Biochemist: The target is a head-tail connector protein from Bacillota.

Target sequence: MSQELLNETKEYLRIEVDYTEEDPFLSNLILAAKEYVKNATSVVVDDSNGLHRLAIFILISHWYENREAVSTGSVSKNLEFSLKSILLQIENCYSGDVL

Starting binder: DEEEEERKERRKQILYLLKILKRILERIKKRKYDKFSKDMVKAIIMVLKNLIEIVKDDKDSKEVLKIIKPLLKMSKKVLKEFEEEEEKN

Predicted complex (target, then binder):
Amino acid sequence: MSQELLNETKEYLRIEVDYTEEDPFLSNLILAAKEYVKNATSVVVDDSNGLHRLAIFILISHWYENREAVSTGSVSKNLEFSLKSILLQIENCYSGDVL
Amino acid sequence: DEEEEERKERRKQILYLLKILKRILERIKKRKYDKFSKDMVKAIIMVLKNLIEIVKDDKDSKEVLKIIKPLLKMSKKVLKEFEEEEEKN
Repeated sequence: MSQELLNETKEYLRIEVDYTEEDPFLSNLILAAKEYVKNATSVVVDDSNGLHRLAIFILISHWYENREAVSTGSVSKNLEFSLKSILLQIENCYSGDVL
Repeated sequence: DEEEEERKERRKQILYLLKILKRILERIKKRKYDKFSKDMVKAIIMVLKNLIEIVKDDKDSKEVLKIIKPLLKMSKKVLKEFEEEEEKN
């Protein structure tokens, strides 16, 4: 697990880098997010890919706020539709091009 | 009627996703230039455009569009700033 990715995750969740009490939990969320994307798309997360990174951070943010969903590896009904669109784009290798 | 409940649920899911995207974009703006951040902003823009397409035929989408459109404008501005930084090499 990259320390850089862990620190970035803490930044988006507004957790101080020096607060290490949740590091094992956050590391598990990162691994779970990568596995979720791989299982949903058959595509291994590429940490340098912007859409892949966006997808894993959306999942991490969701599970951090909804800790019951983490134990099942599920995505709540609040997010299923919206995330499915992103996962389809990952699966189909859409470019990140902007108008 | 069931289709209307489905559209209402989808708008709620979109609003939830938009809250997360806004938080991510705000953190990207604070980090200044970072090549991974540029690619993430491109991804955010693509997601926002797709969301507009999903809701454009939904006559009750005004609340959602009021959030999507400013966020898209901000994201495009952030992307343009990254591209200008690269041209100054």

Structural biologist: Every structure and binding effect we discuss is predicted by computation, not measured.

Biochemist: What does Arg27Tyr do to the starting binder, our template?

Structural biologist: Arg27, in the first helix, hydrogen-bonds to the target's Glu11 backbone and touches Tyr12, near the like-charged Arg14. The predicted effect is neutral, so the template stays. Tyrosine contacts target Glu11, Tyr12 and Phe57, perhaps just compensating for the lost bond.

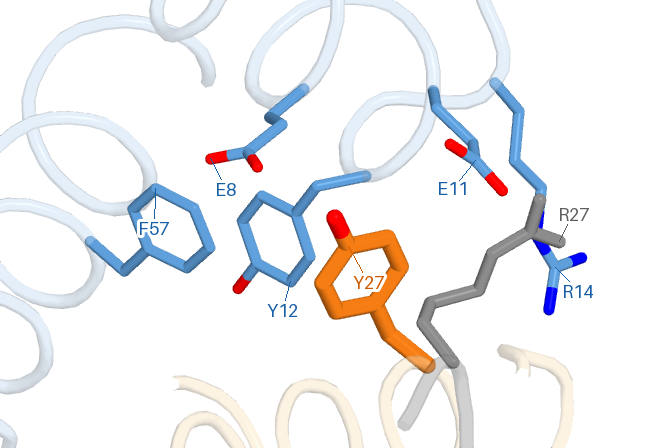
Arg27Tyr near target Glu11, Tyr12, Arg14 and Phe57, with the old side chain gray, the new one orange and target residues blue. Throughout, dashed lines are the polar contacts of just the one model drawn; the text counts only contacts that most of the models share.

Biochemist: And Tyr16Leu + Ile24Leu + Lys49Glu?

Structural biologist: Tyr16 hydrogen-bonds to target His62 and lies against Asn78 and Leu79. Ile24 touches target Tyr12 and Leu54, while Lys49 has no lasting partner. This design is far less likely to bind, by the model. It cannot be placed reliably, so no contacts explain the drop.

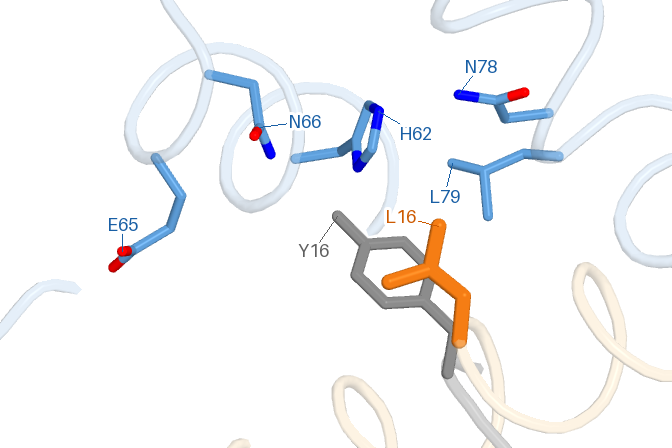
Tyr16Leu near target His62, Asn78 and Leu79.

Biochemist: What about Ile20Tyr?

Structural biologist: Ile20 rests on target Ile58. Predicted binding hardly moves. Tyrosine keeps that contact, reaches target Ser61 and His62 and hydrogen-bonds to Glu65, but binder Leu17 and Arg27 lose contacts, which may cancel the benefit.

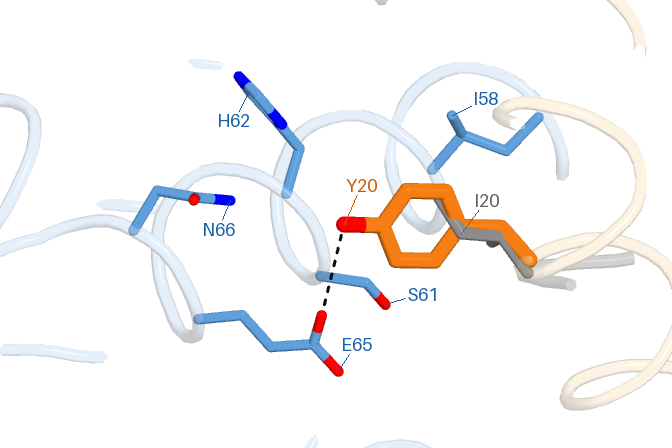
Ile20Tyr beside target Ile58, Ser61, His62 and Glu65.

Biochemist: Does Ile45Leu matter?

Structural biologist: Ile45, in the second helix, makes no consistent target contact. The model sees essentially no change. Leucine finds no partner either, as seems reasonable for a conservative swap outside the interface.

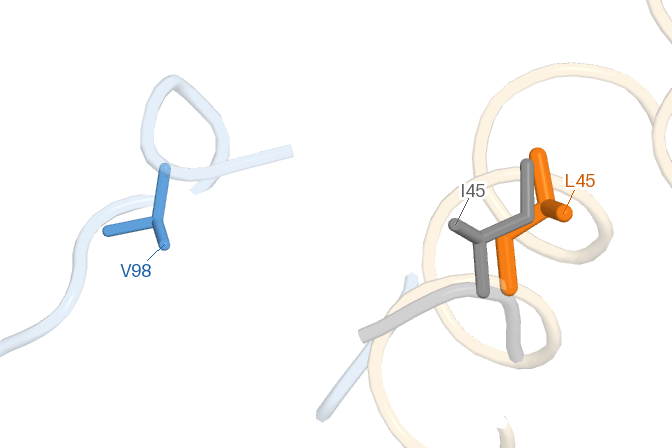
Ile45Leu with target Val98.

Biochemist: How about Lys42Leu + Ile54Phe?

Structural biologist: Binder Ile54 touches target Phe81, and Lys42 has no regular partner. The pair gives a predicted loss. Leu42 stays unengaged and Phe54 still meets Phe81, but binder Gln13 and Leu17 lose contacts around target Leu79. The ring may disturb that region, though neither mutation is isolated.

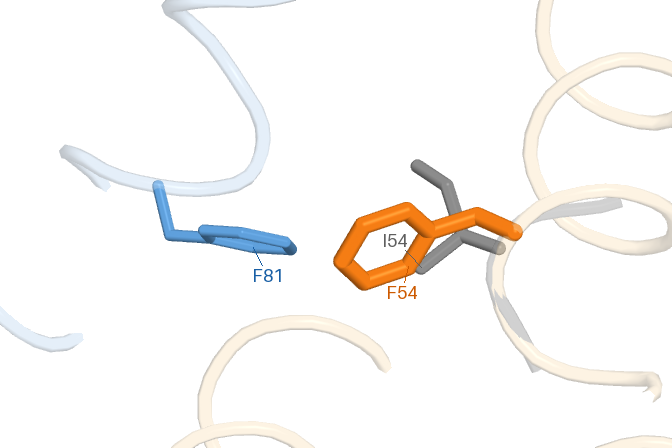
Ile54Phe beside target Phe81.

Biochemist: What happens with Tyr16Phe + Leu21Ile?

Structural biologist: Tyr16 holds its hydrogen bond to target His62, and Leu21 leans on target Leu54. The predicted effect is negative. Phenylalanine touches His62 but lacks the hydroxyl for that bond, and Ile21 drops out of contact. Either could be responsible.

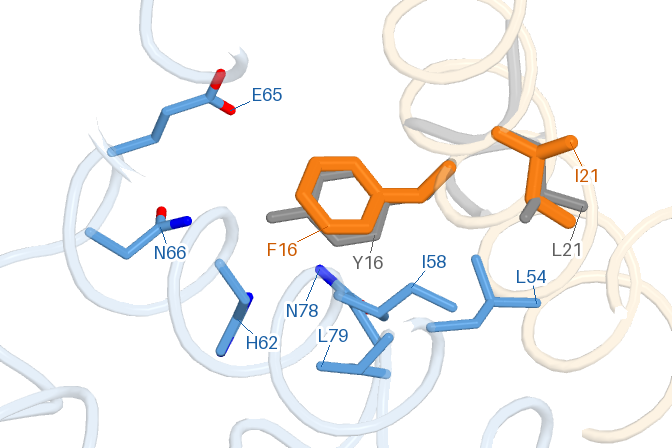
Tyr16Phe + Leu21Ile near target Leu54, Ile58 and His62.

Biochemist: And Ile28Gly?

Structural biologist: Ile28 only grazes target Tyr12. Binding becomes less likely, by the model. Glycine has no lasting contact, and binder Gln13 loses its backbone bond to target Ser82. So small a contact explains little; glycine may instead loosen the first helix.

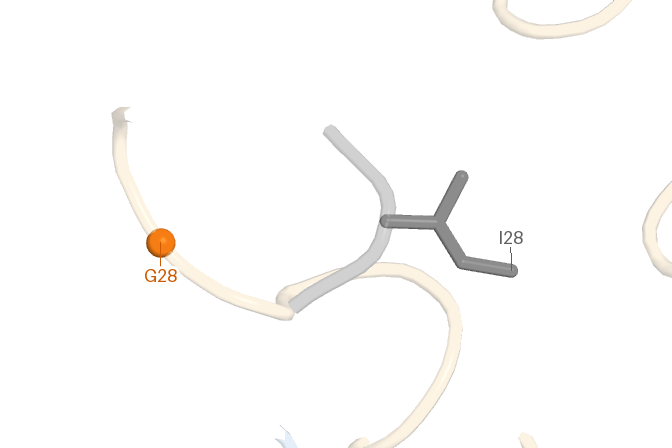
Ile28Gly, with the old binder overlaid on the new pose and no target residue near enough to draw.

Biochemist: What does Tyr16Met do alone?

Structural biologist: It replaces the ring that meets target His62, Asn78 and Leu79. The result is a predicted loss. Methionine merely brushes His62, suggesting that tyrosine's ring and hydroxyl suit this site, in line with the leucine and phenylalanine designs.

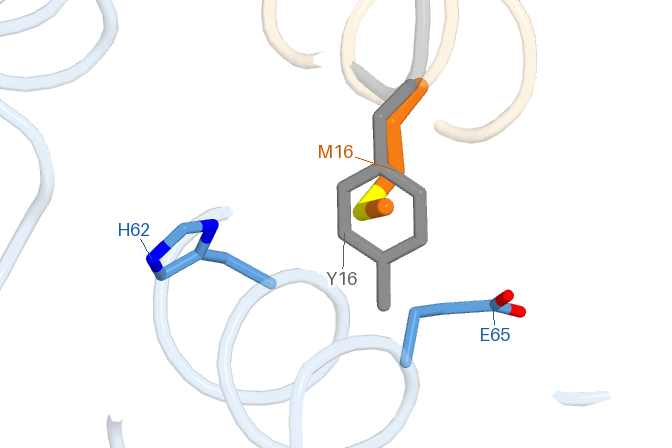
Tyr16Met near target His62 and Glu65, with the old binder overlaid on the new pose.

Biochemist: How does Arg27Asp fare?

Structural biologist: Arg27 bonds to the target's Glu11 backbone, close to Arg14. The design is less likely to bind, by the model. Aspartate keeps only the contact with target Tyr12 and forms no salt bridge with Arg14. Its charge may sit poorly near Glu11.

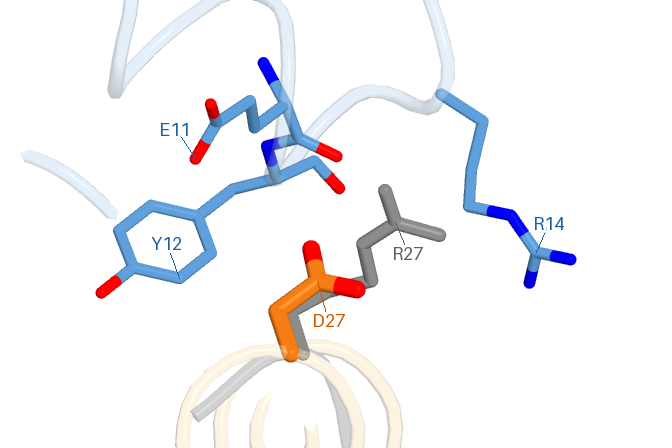
Arg27Asp among target Glu11, Tyr12 and Arg14.

Biochemist: And Val47Phe?

Structural biologist: Val47, in the second helix, touches target Ile86. The predicted effect is negative. Phenylalanine also reaches target Ile58 and Ser82, but the binder shifts, and its Arg10 and Gln13 lose contacts. The ring is probably too bulky here.

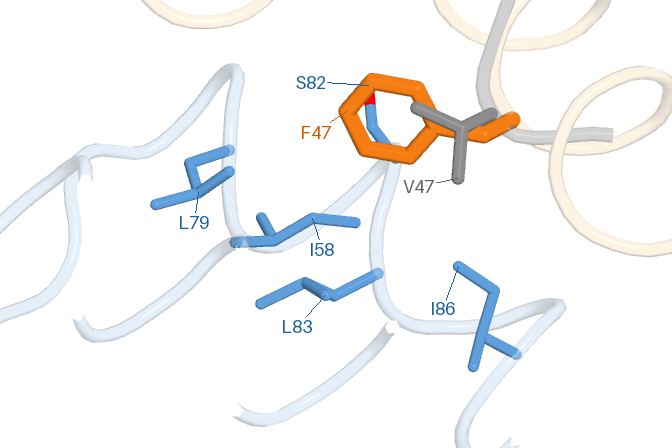
Val47Phe near target Ile58, Ser82 and Ile86, with the old binder overlaid on the new pose.

Biochemist: What about Arg10Glu + Gln13Ala + Arg27Asn?

Structural biologist: Arg10 touches target Phe81, Gln13 hydrogen-bonds to the backbone of target Lys77, Glu80 and Phe81, and Arg27 to that of Glu11. Together the mutations bring a predicted loss. Glu10 still touches Phe81, and Asn27 bonds to target Tyr12 and Arg14, but alanine cannot make glutamine's side-chain bonds. That is a plausible cause, though not an isolated one.

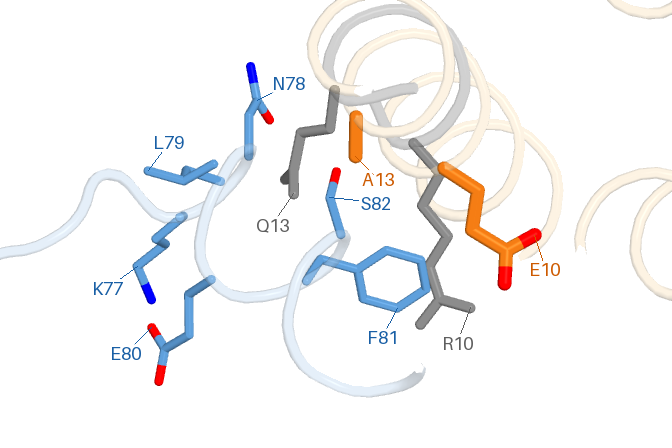
Gln13Ala + Arg10Glu beside target Lys77 through Ser82.

Biochemist: What does Arg27Val do?

Structural biologist: It removes the arginine that meets target Glu11 and Tyr12 near Arg14. This design is more likely to bind, by the model, and becomes the template. Valine nestles against Glu11 and Tyr12 without the like-charge repulsion. Since tyrosine and aspartate also remove the positive charge without a predicted gain, being compact and nonpolar probably matters too.

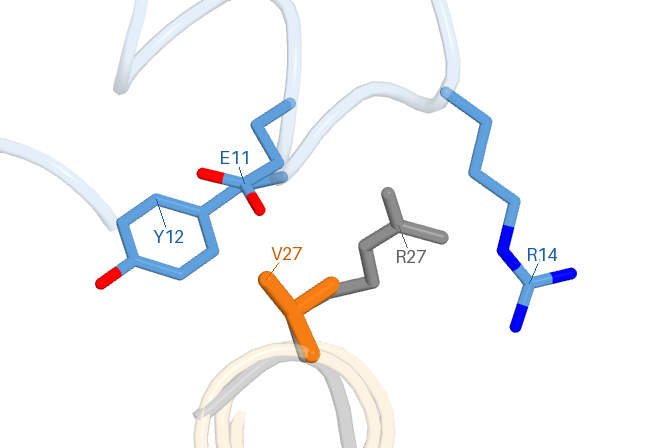
Arg27Val among target Glu11, Tyr12 and Arg14.

Biochemist: And Ile14Arg + Leu17Trp + Val47Phe?

Structural biologist: Ile14 skims target Ser82, Leu17 touches Ile58 and Ser82, and Val47 meets Ile86. The predicted loss is large. The new arginine finds no partner, Trp17 spreads to target His62 and Leu79 and bonds to Ser82, and Phe47 touches Ser82 and Ile86. Binder Gln13 lets go of target Lys77, so the rings may crowd the site, and Val47Phe is already unfavorable alone.

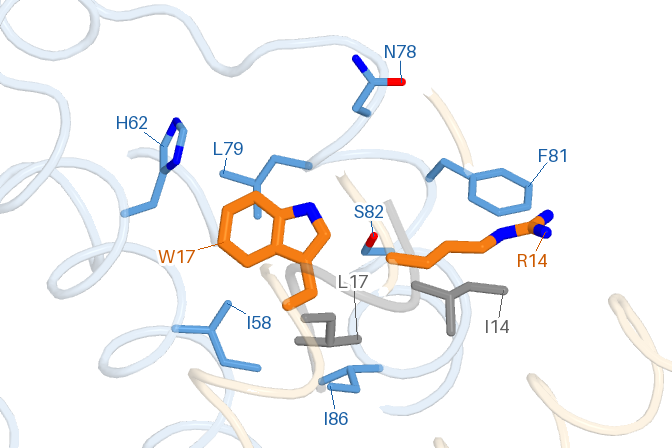
Leu17Trp + Ile14Arg near target Ile58, His62, Leu79 and Ser82.

Biochemist: How about Lys30Glu + Phe36Arg + Met40Leu?

Structural biologist: Lys30 has no stable partner, Phe36 touches target Ser48, and Met40 lies against target Tyr12, Arg53, Leu54 and Phe57. The combination gives a predicted gain and is the new template. Glu30 pairs with target Arg14, while Arg36 forms salt bridges with target Glu4 and Glu8 and bonds to the Asp47 backbone, despite nearby Arg53. Leu40 keeps methionine's partners. Charge matching probably helps, but the credit cannot be divided.

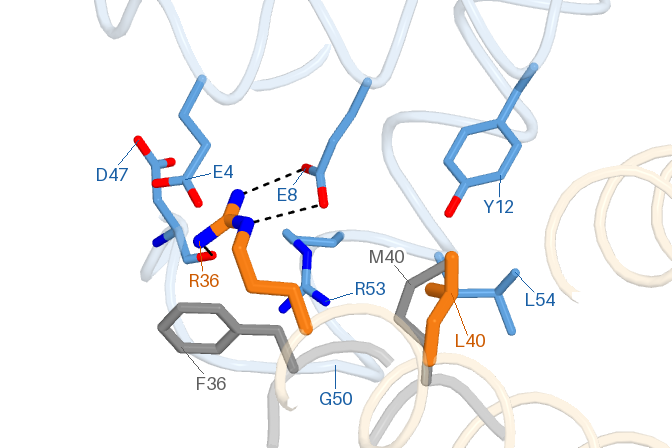
Phe36Arg + Met40Leu near target Glu4, Glu8, Tyr12, Asp47 and Arg53.

Biochemist: And Lys19Tyr?

Structural biologist: Lys19 has no persistent contact with the target. The prediction is about the same, and the template stands. Tyrosine hydrogen-bonds to target Glu65, but binder Arg23 loses its bond to Ser61, possibly an even trade.

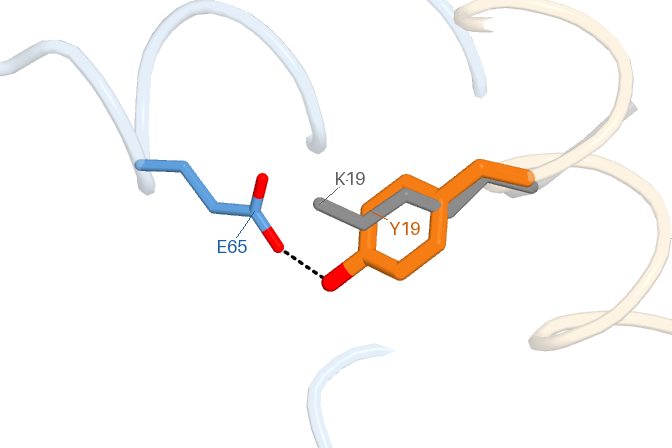
Lys19Tyr beside target Glu65.

Biochemist: What comes of Arg23Lys + Ile24Phe?

Structural biologist: Arg23 bonds to target Ser61 and pairs with Glu65, while Ile24 touches only Tyr12 in this template. The predicted effect is positive, and both mutations carry forward. Lysine keeps the salt bridge, and phenylalanine spans target Tyr12, Leu54, Phe57, Ile58 and Ser61. Filling that largely hydrophobic patch is the likeliest reason, although neither mutation appears alone.

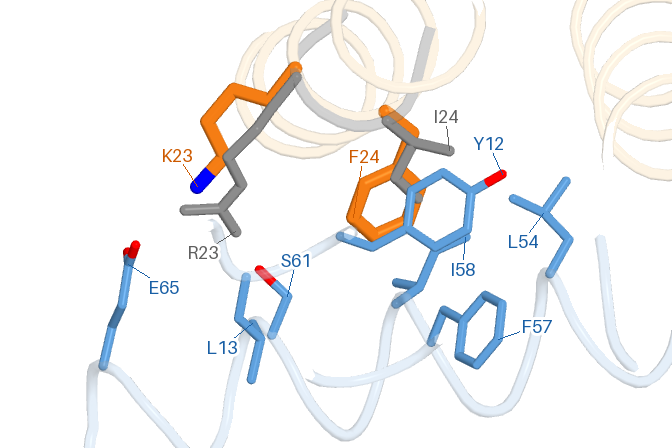
Ile24Phe + Arg23Lys near target Tyr12, Leu54, Phe57, Ile58, Ser61 and Glu65.

Biochemist: And Asp39Asn + Leu40Arg?

Structural biologist: Asp39 lightly touches target Ser48, Gly50 and Arg53, and Leu40 sits against Tyr12, Arg53, Leu54 and Phe57. The model makes binding less likely. Asn39 bonds to the target's Gly50 backbone. Arg40 pairs with target Glu8 but leaves the hydrophobic patch and lies near the positive Arg53, while binder Arg36 loses contacts. That exchange probably costs more than it returns.

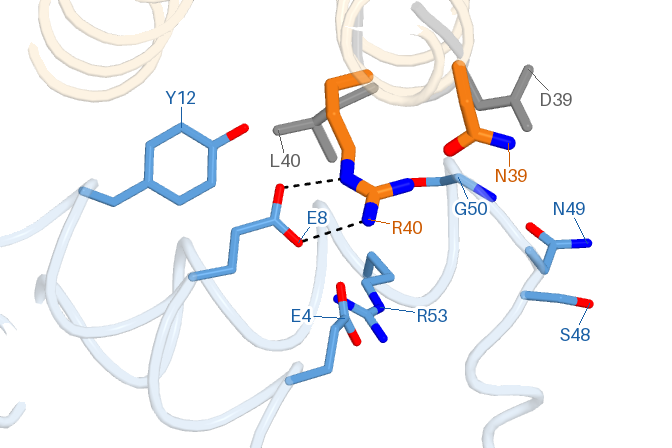
Leu40Arg + Asp39Asn near target Glu8, Tyr12, Gly50 and Arg53.

Biochemist: What about Leu21Ala + Glu30Thr + Ala43Val?

Structural biologist: Leu21 touches target Leu54, Glu30 pairs with Arg14, and Ala43 fits against Leu51 and Leu54. The predicted effect is strongly negative. Ala21 and Thr30 both lose their partners, while Val43 adds target Gly50. Lost packing, the missing salt bridge and crowding could each contribute.

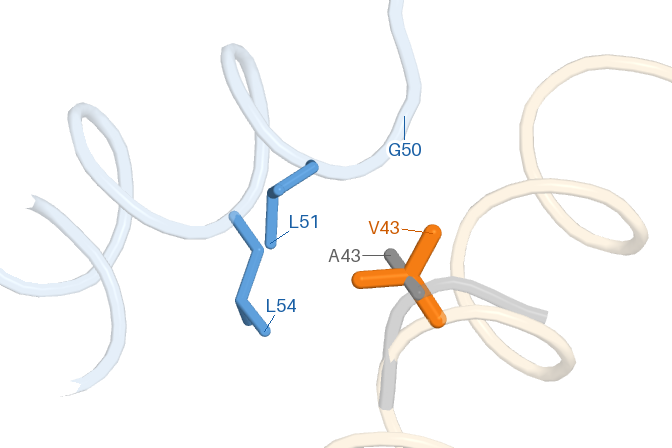
Ala43Val against target Gly50, Leu51 and Leu54.

Biochemist: Which design is best overall?

Structural biologist: The template carrying Arg23Lys + Ile24Phe + Arg27Val + Lys30Glu + Phe36Arg + Met40Leu. By the model, it is far more likely to bind than the starting binder, and its interface is confidently predicted.

Final binder: DEEEEERKERRKQILYLLKILKKFLEVIKERKYDKRSKDLVKAIIMVLKNLIEIVKDDKDSKEVLKIIKPLLKMSKKVLKEFEEEEEKN

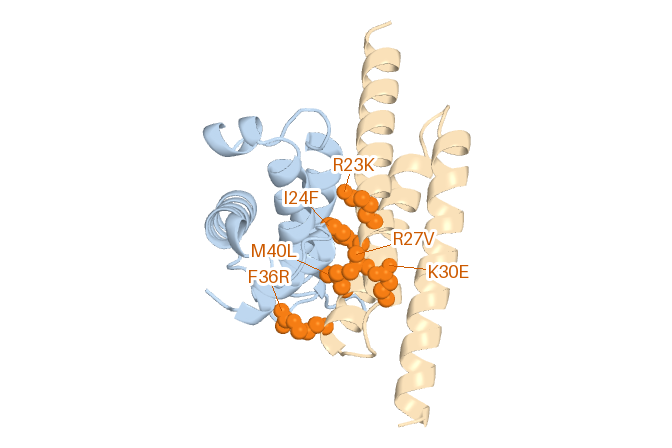
The final complex, with the target pale blue, the binder pale orange and side chains that differ from the start as orange spheres.

Biochemist: So what does this target want from a binder?

Structural biologist: The predictions favor nonpolar cover for the target's Tyr12, Leu54, Phe57 and Ile58, supplied by an aromatic ring at binder position 24 and leucines at 17, 21 and 40. Compact side chains suit the binder at Val27, Ala43 and Val47. They also favor keeping binder Gln13 on the target backbone from Lys77 to Phe81, and Tyr16 bonded to target His62. Around this core they favor complementary charges: binder Lys23 with target Glu65, Glu30 with Arg14, and Arg36 with Glu4 and Glu8. Several of these preferences rest on combined mutations and are less certain.

They argue against replacing binder Tyr16, placing a bulky ring at 47, glycine at 28 or aspartate at 27, and probably against a charge at 40. Extra contacts offer little predicted benefit when they displace existing ones.